The starting design is a 66-residue helical minibinder that rests against a GFA family protein from Paracoccaceae.

Target: MTATRTGACLCGAVRYAAQTDATTLGACLCDQCRRHTGSLLVGLGVMADALRWDGAPATYRSSDWAERGFCPACGSTLFYRVTAGPMAGYTSLAAGTLDDTSGLVLTHEYYSDACTAYRLAGDHARITRAETIAKFSGAEG

Starting design: SAADHYRYMYPNNGEAIIRRVREVLVEKVGPERADEIMEMPVDEAIDAMKREGFTPIELAYIFPPP

This is the structural model for those sequences.
């Protein structure tokens, strides 16, 4: 069953509604996520076709395969989105913009070795780049 | 495996992503080889895709950096 998750930027000019039953948040400490947000990106993964927008996010094309969304009026980070390839439409909504975070659980912190000066507390998995590669190597069995 | 990579990295959307990646592989290498590649470890899958003629940009679309 799907549910509706709503959110907005700080000033309210850009709002969204996501149709999703997702319960899992992921945190990303990669360089681009830190630069885009000024800290890190905690995101709720949804597909773009499950989103409706009121107001238009501004976007920055951060690579050949991705763009990052923000409010052009107040600057709030809104999303990371894959724009090309088979993953096109994958969207990580900035969890800090959600109206209600009830029922969501942070389960993964990606690129946890990219910045050691600050980290999220909790029992979630902390995954370095190298650990992701090692975890899936040798899975022939 | 490459498939398990998507399940782990994208827990809300992993199965949908796996299906879409498989469709891309099937178009290039056929269904049998696509299934073989999806069950390889990620580093082996990348090497196999290079040997099958996937370009660096095609590989980045399948395994995008952040």
């Amino acid at each position: 069953m799907t549910a509706t998750r709503t959110g907005a930027c700080l000033c309210g000019a850009v709002r969204y509604a996501a149709q999703t039953d997702a319960t899992t948040l992921g945190a990303c400490l990669c360089d681009q996520c830190r630069r885009h947000t000024g800290s890190l990106l905690v995101g709720l993964g949804v597909m773009a076709d499950a989103l409706r927008w009121d107001g238009a996010p501004a976007t920055y094309r951060s690579s050949d395969w991705a763009e990052r969304g923000f409010c052009p009026a107040c600057g709030s980070t809104l999303f990371y989105r894959v724009t090309a390839g088979p993953m096109a439409g994958y969207t990580s909504l900035a969890a800090g913009t959600l109206d209600d975070t009830s029922g969501l659980v942070l389960t993964h912190e990606y690129y946890s070795d990219a910045c050691t000066a600050y980290r999220l507390a909790g029992d979630h998995a902390r995954i370095t780049r190298a650990e992701t590669i090692a975890k899936f190597s040798g899975a022939e069995g | 495996s490459a498939a398990d990579h998507y399940r782990y990295m994208y827990p809300n959307n992993g199965e949908a992503i796996i299906r879409r990646v498989r469709e891309v592989l099937v178009e290039k290498v056929g269904p049998e080889r696509a299934d073989e590649i999806m069950e390889m470890p990620v580093d082996e899958a990348i090497d196999a895709m290079k040997r099958e003629g996937f370009t660096p940009i095609e590989l980045a679309y399948i395994f995008p950096p952040p």

The binder's first helix lies against target H108, Y110 and F136, and the following loop reaches target A22, T24 and Y90. Its second helix covers target P86 and M87, while its fifth helix and tail gather around target W65. All structures and binding effects here come from computation, not experiment. Each variant is built on the current lead and compared with it, and its mutations are kept only if it comes out ahead.

## Variant 1

Should the binder carry M9F+N12D+Y61Q, its affinity is predicted to rise sharply. F9 keeps methionine's contacts with target Y110 and adds H108, I127, K135 and F136. D12 hydrogen bonds to the target's T23 and T24 backbone and T24 hydroxyl, a natural setting for a carboxylate. Q61 gives up target W65, so the other mutations probably supply the gain. This becomes the current lead.

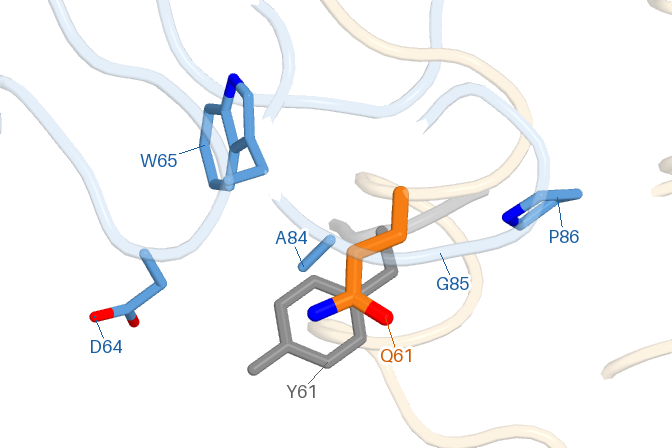
Y61Q is shown with the old side chain gray, the new one orange, and target residues including W65, A84 and G85 blue. Here and below, any dashes link polar atoms that lie close in one sampled model; the text counts only contacts that most of the models share.

## Variant 2

Modelled binding with N13H+V24A improves. H13 retains the hydrogen bond to the target's G45 backbone and adds packing against G45 and V46, plausibly because a ring offers more surface than an amide. A24 still touches target P86. Both mutations join the current lead.

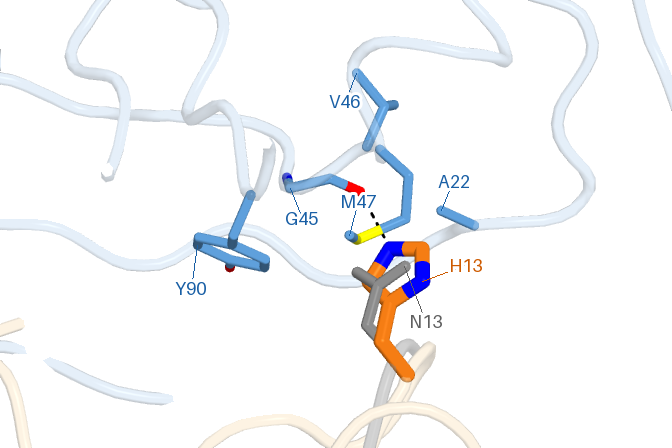
N13H is shown with target G45, V46 and Y90.

## Variant 3

Predicted affinity for the L59Y+A60N+P64I variant goes down steeply. I64 loses proline's seat on target V82 and M87, N60 only grazes target W65, and Y59 finds no lasting partner. The binder shifts, perhaps because its C-terminal end has lost support.

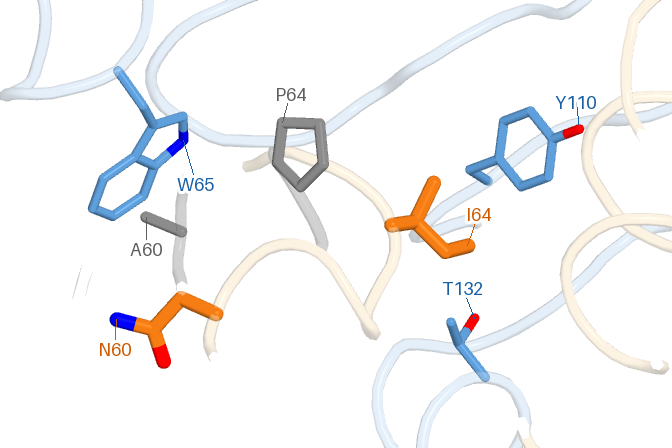
P64I and A60N appear with target W65, Y110 and T132, the old binder overlaid on the new pose.

## Variant 4

With Y8K+D12E+H13A+I62A, the binder's affinity is expected to fall a long way. The longer E12 trades the hydrogen bonds at target T23 and T24 for one to T20, landing near the target's negatively charged D21. A13 loses the bond to target G45, while K8 and A62 scarcely reach target H108 and P86, respectively. Any of these losses could contribute.

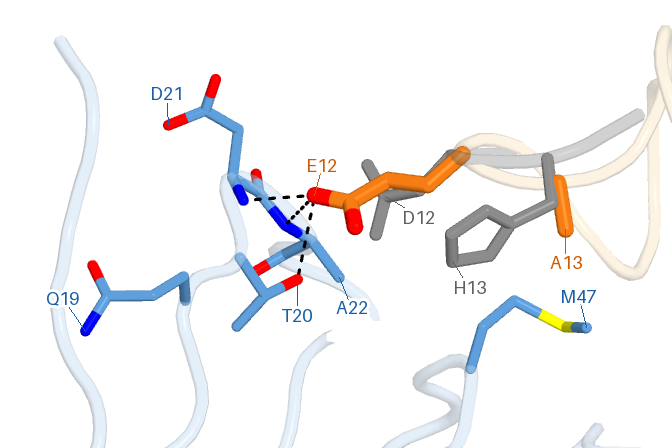
D12E and H13A appear with target T20, D21 and M47, the old binder overlaid on the new pose.

## Variant 5

Computed binding with H13F+V42I+P66K worsens greatly. The binder cannot be placed reliably, so there are no new contacts to interpret. Phenylalanine lacks the ring nitrogens that let H13 bond to target G45, but replacing P66, which lay against target Y110, T132 and F136, may also matter.

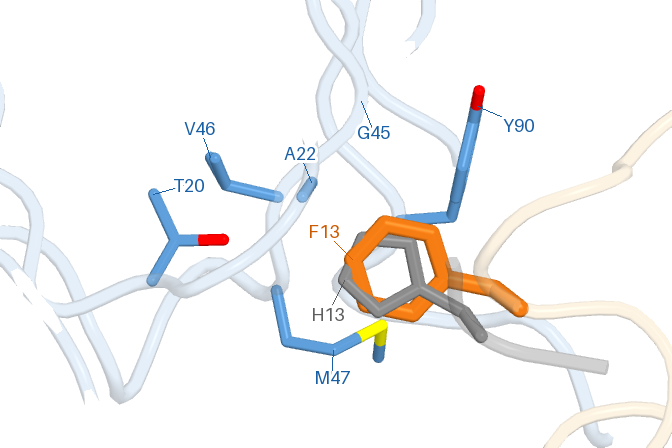
H13F is shown with target G45, V46 and Y90.

## Variant 6

Predicted affinity for the D12N+H13N+A24V variant drops sharply. All three positions revert to their starting residues. N12 loses the hydrogen bonds to target T23 and T24, N13 leaves target G45 for M47, and V24 stays on target P86. The drop exceeds the gain from N13H+V24A, suggesting that the aspartate matters in its own right.

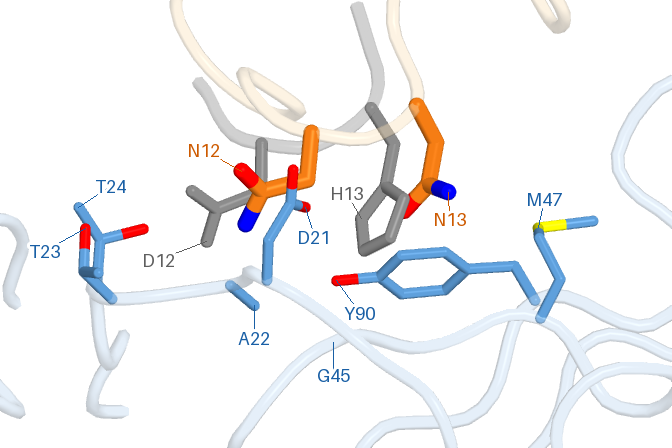
H13N and D12N are shown with target T23, T24, G45 and M47.

## Variant 7

Should the binder carry Y10F+D12L+F63D+P64M, its computed affinity falls steeply. No dependable pose emerges, leaving the cause open. Leucine cannot reproduce D12's side-chain hydrogen bonds, and aspartate seems a poor substitute for the F63 ring against target F136.

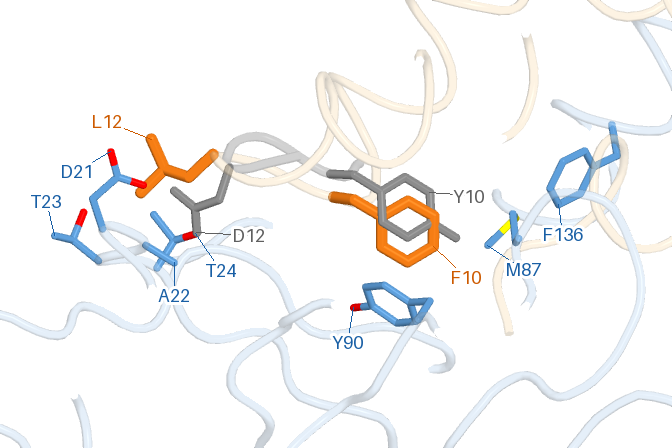
D12L and Y10F are shown with target T23, T24, M87 and Y90.

## Variant 8

Binding with Y8K+V21I+F63Y is predicted to worsen. I21 and Y63 preserve their predecessors' contacts. K8 keeps the backbone hydrogen bond to target H108 but no longer packs against it, and binder P11 loses that histidine too. Thinner packing there is a plausible explanation.

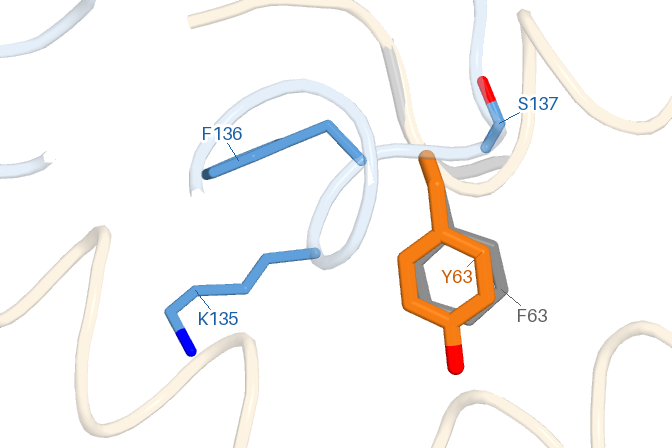
F63Y is shown with target K135, F136 and S137.

## Variant 9

Predicted affinity for the A2F+F9L+Y10F variant goes far down. F2 stays clear of the interface, and F10 still meets target M87 and Y90. Suspicion therefore falls on the smaller L9, which holds target Y110 and F136 but no longer reaches H108, I127 or K135.

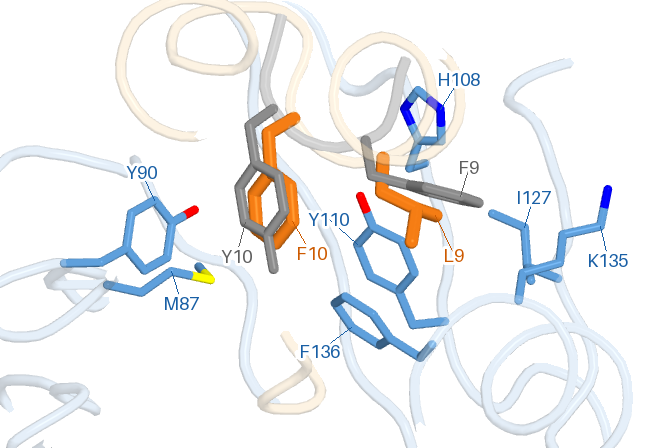
F9L and Y10F are shown with target M87, Y90, Y110 and F136.

## Variant 10

Given D12E+I17R+A24K, the binder is expected to lose much of its affinity. Its placement is too uncertain for contacts to explain why. The mutations lengthen the carboxylate that fitted target T23 and T24, and put charges where nonpolar side chains met target M87 and P86.

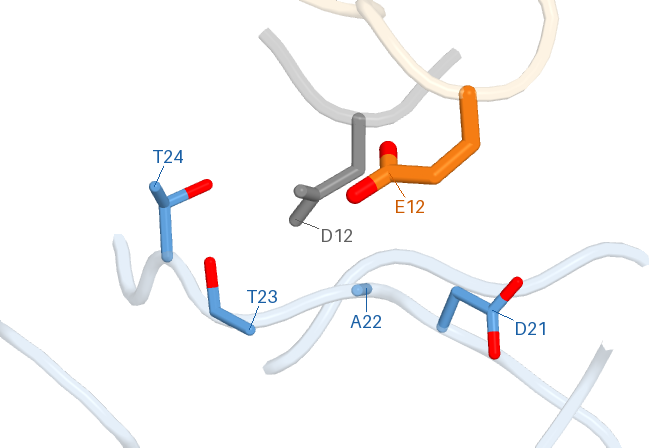
D12E is shown with target D21, A22, T23 and T24.

## Variant 11

Modelled binding with F9E+I17Y+Q61R worsens greatly. E9 hydrogen bonds to target Y110 but surrenders most of the ring's packing. Binder R61 bonds to the target's D64 backbone, yet approaches the like charge of the target's own R61. Y17 adds contacts with target M47 and Y90, apparently without making up the difference.

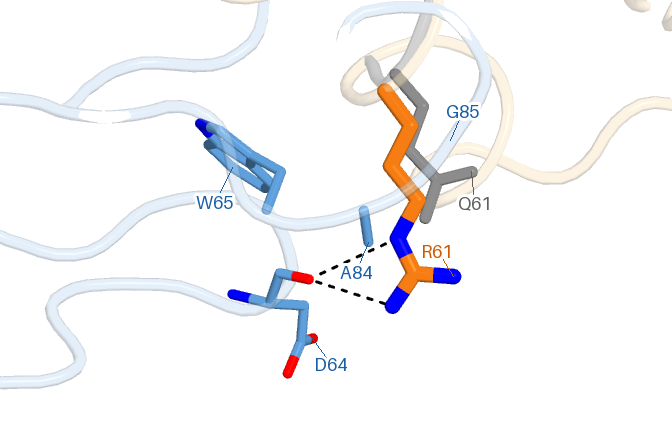
Q61R is shown with target D64, W65, A84 and G85.

## Variant 12

Predicted affinity for the Y8R+R20E+V42E+P65T variant falls sharply. R8 stops packing against target H108, E20 loses arginine's hydrogen bond to the target's A88 backbone, and E42 makes no stable contact. T65 leaves target W65 and A139 through G141, though its backbone bonds to target Y80. The cost may be spread over several sites.

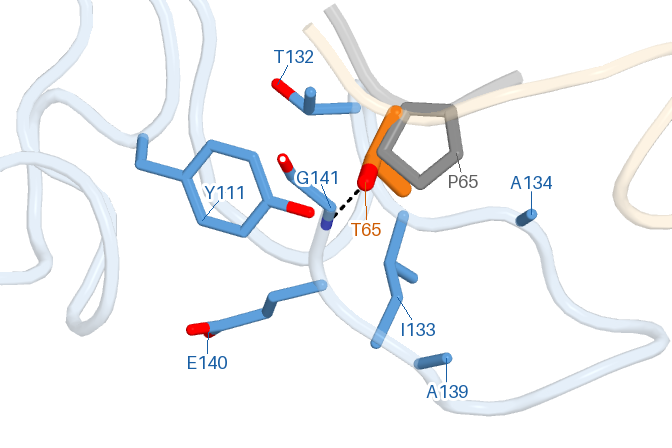
P65T is shown with target A134, A139, E140 and G141.

## Variant 13

Should the binder carry P11L+P65F, its modelled affinity drops a long way. L11 loses target H108 and only brushes T24, while F65 settles against target Y110, F136 and A139. The binder moves, and its H5 and Y8 lose their hydrogen bonds to the target. Either bulky replacement could be driving that shift.

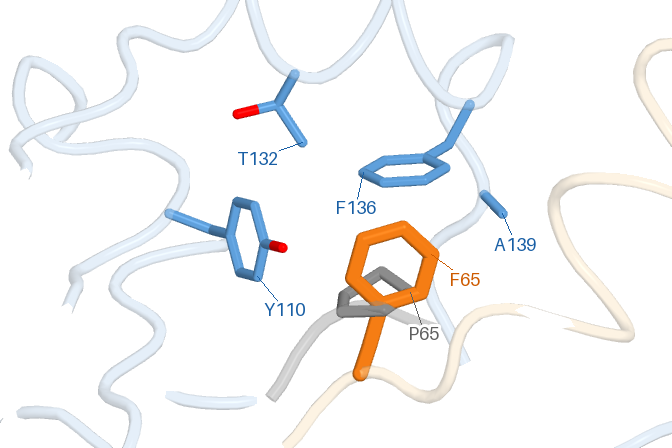
P65F appears with target Y110, F136 and A139, the old binder overlaid on the new pose.

## Variant 14

Computed binding with F9V+D12S+L59S becomes much worse. V9 reaches only target Y110 and F136, and S12 keeps target A22 without the hydrogen bonds to T23 and T24. Binder H13 also lets go of its bond to target G45. Position 59 remains marginal, so the shorter side chains at 9 and 12 are the likelier causes.

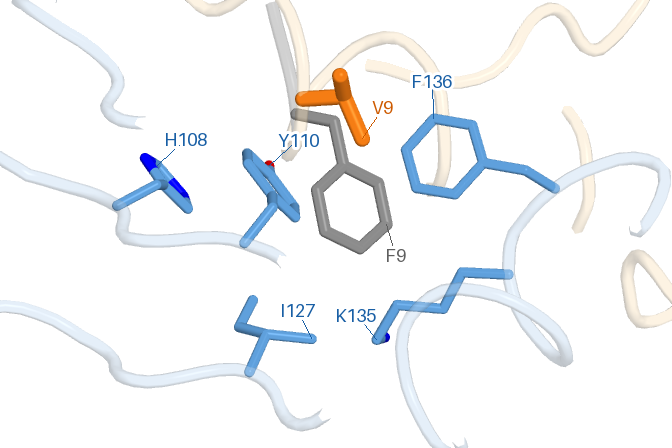
F9V is shown with target H108, Y110, I127 and F136.

## Variant 15

Predicted affinity for the A60V+F63L variant stays about the same. V60 keeps target W65 and adds S137 and A139, while L63 maintains the packing against target F136 and S137. An aromatic ring thus seems dispensable at 63, at least alongside V60. The added contacts bring no clear advantage, and the current lead stands.

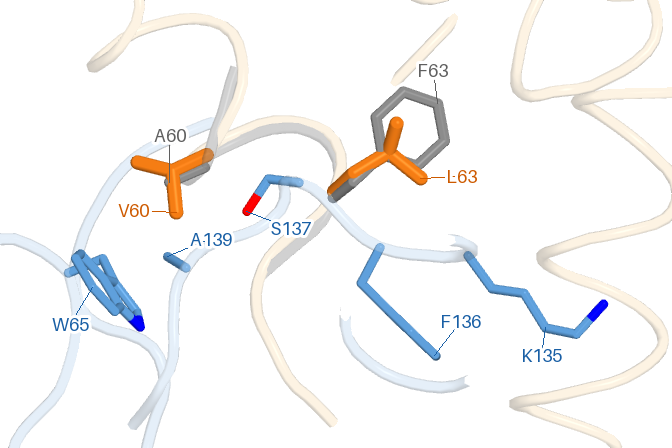
F63L and A60V are shown with target W65, F136, S137 and A139.

## Variant 16

With F9Y+P11S, the binder's affinity is expected to fall. Y9 touches the same residues as phenylalanine, whereas S11 loses target H108 and hardly reaches T24. Binder Y8 also loses its backbone bond to target H108. Removing the proline may loosen the loop, although a cost from the new tyrosine hydroxyl cannot be excluded.

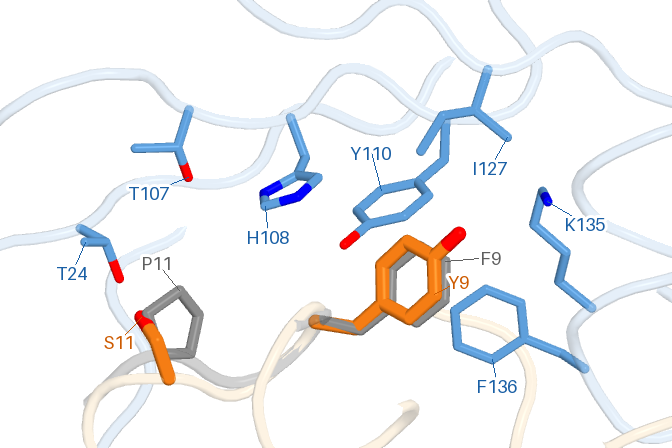
F9Y and P11S are shown with target T24, H108, Y110 and F136.

## Variant 17

Binding with A2V+Y10F+I57L+P65R is predicted to improve. V2 remains off the interface, and F10 and L57 keep the existing contacts. R65 leaves target W65 to pack against C28, Y80 and A139, and its backbone bonds to target Y80 and G138. The binder's F63 backbone also engages target G138. This better-anchored tail probably outweighs R65's proximity to the positive target R68, though no mutation is tested alone. All four enter the current lead.

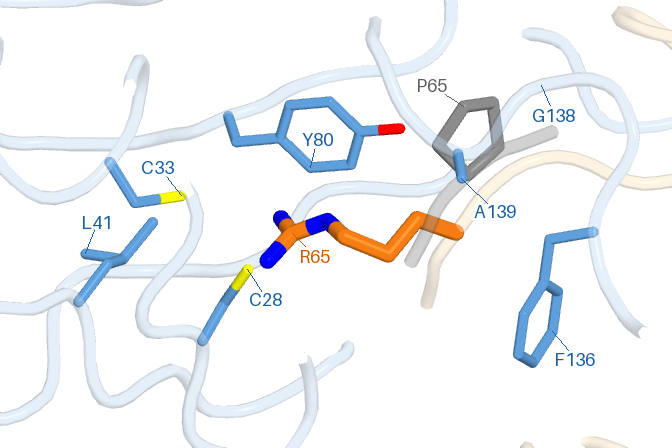
P65R is shown with target C28, Y80, G138 and A139.

## Variant 18

Predicted affinity for the D12E+I17V+L57I+P64A variant goes down steeply. The pose is too doubtful to read contacts from. Glutamate at 12 again accompanies a large loss, but trimming I17 and P64, which both rested on target M87, could contribute.

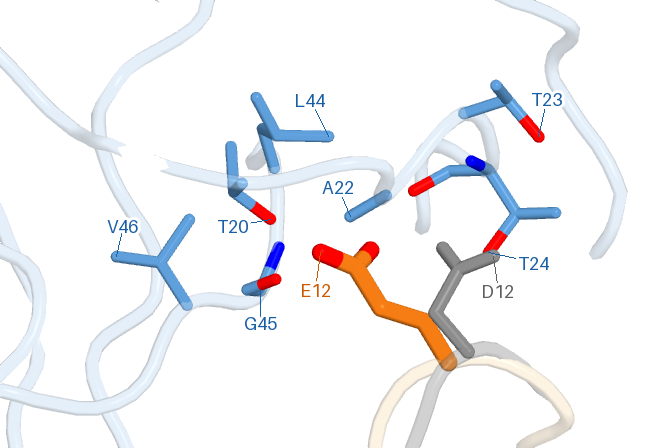
D12E appears with target A22, T23 and T24, the variant overlaid on the earlier design's pose.

## The final design

The best design is variant 17, which carries A2V+M9F+Y10F+N12D+N13H+V24A+I57L+Y61Q+P65R relative to the start. Its predicted binding is far better than the starting design's, and its interface is modelled with confidence.

Final sequence: SVADHYRYFFPDHGEAIIRRVREALVEKVGPERADEIMEMPVDEAIDAMKREGFTPLELAQIFPRP

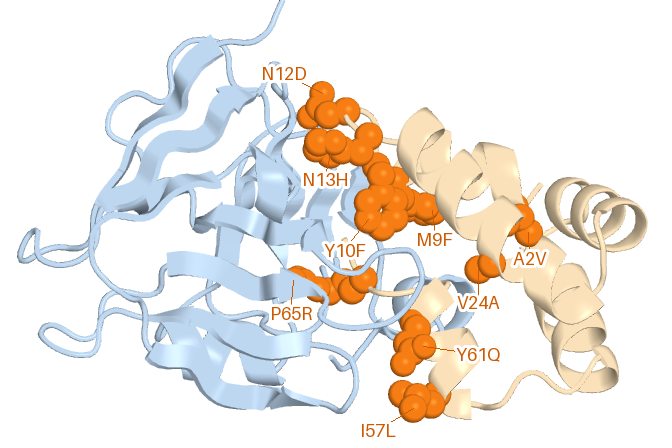
The whole final complex shows the target in pale blue and the binder in pale orange, with side chains that differ from the start as orange spheres.

## What this target wants

Because mutations always come in groups, the preferences at single positions are inferences. The predictions most consistently favor a closely fitted stretch from binder position 8 to 13. Phenylalanine at 9 spans target H108, Y110, I127, K135 and F136, with tyrosine at 8 and proline at 11 also covering target H108. Aspartate at 12 has the length and charge to bond with target T23 and T24, and histidine at 13 combines packing with a hydrogen bond at target G45. Position 10 accepts either tyrosine or phenylalanine.

Elsewhere, the favored designs surround target P86 and M87 with nonpolar residues at binder positions 17, 21, 24 and 62, proline at 64, and an arginine at 20 that bonds to the target backbone. They keep a small nonpolar side chain at 60 for target W65 and a larger one at 63 for target F136. Arginine at 65 accompanies a tail held by backbone hydrogen bonds.

The predictions argue against smaller or charged side chains at binder position 9, glutamate or neutral replacements at 12, and lysine or arginine at 8. They also disfavor replacing the prolines at 11 and 64, or reaching for a new contact at the expense of established packing.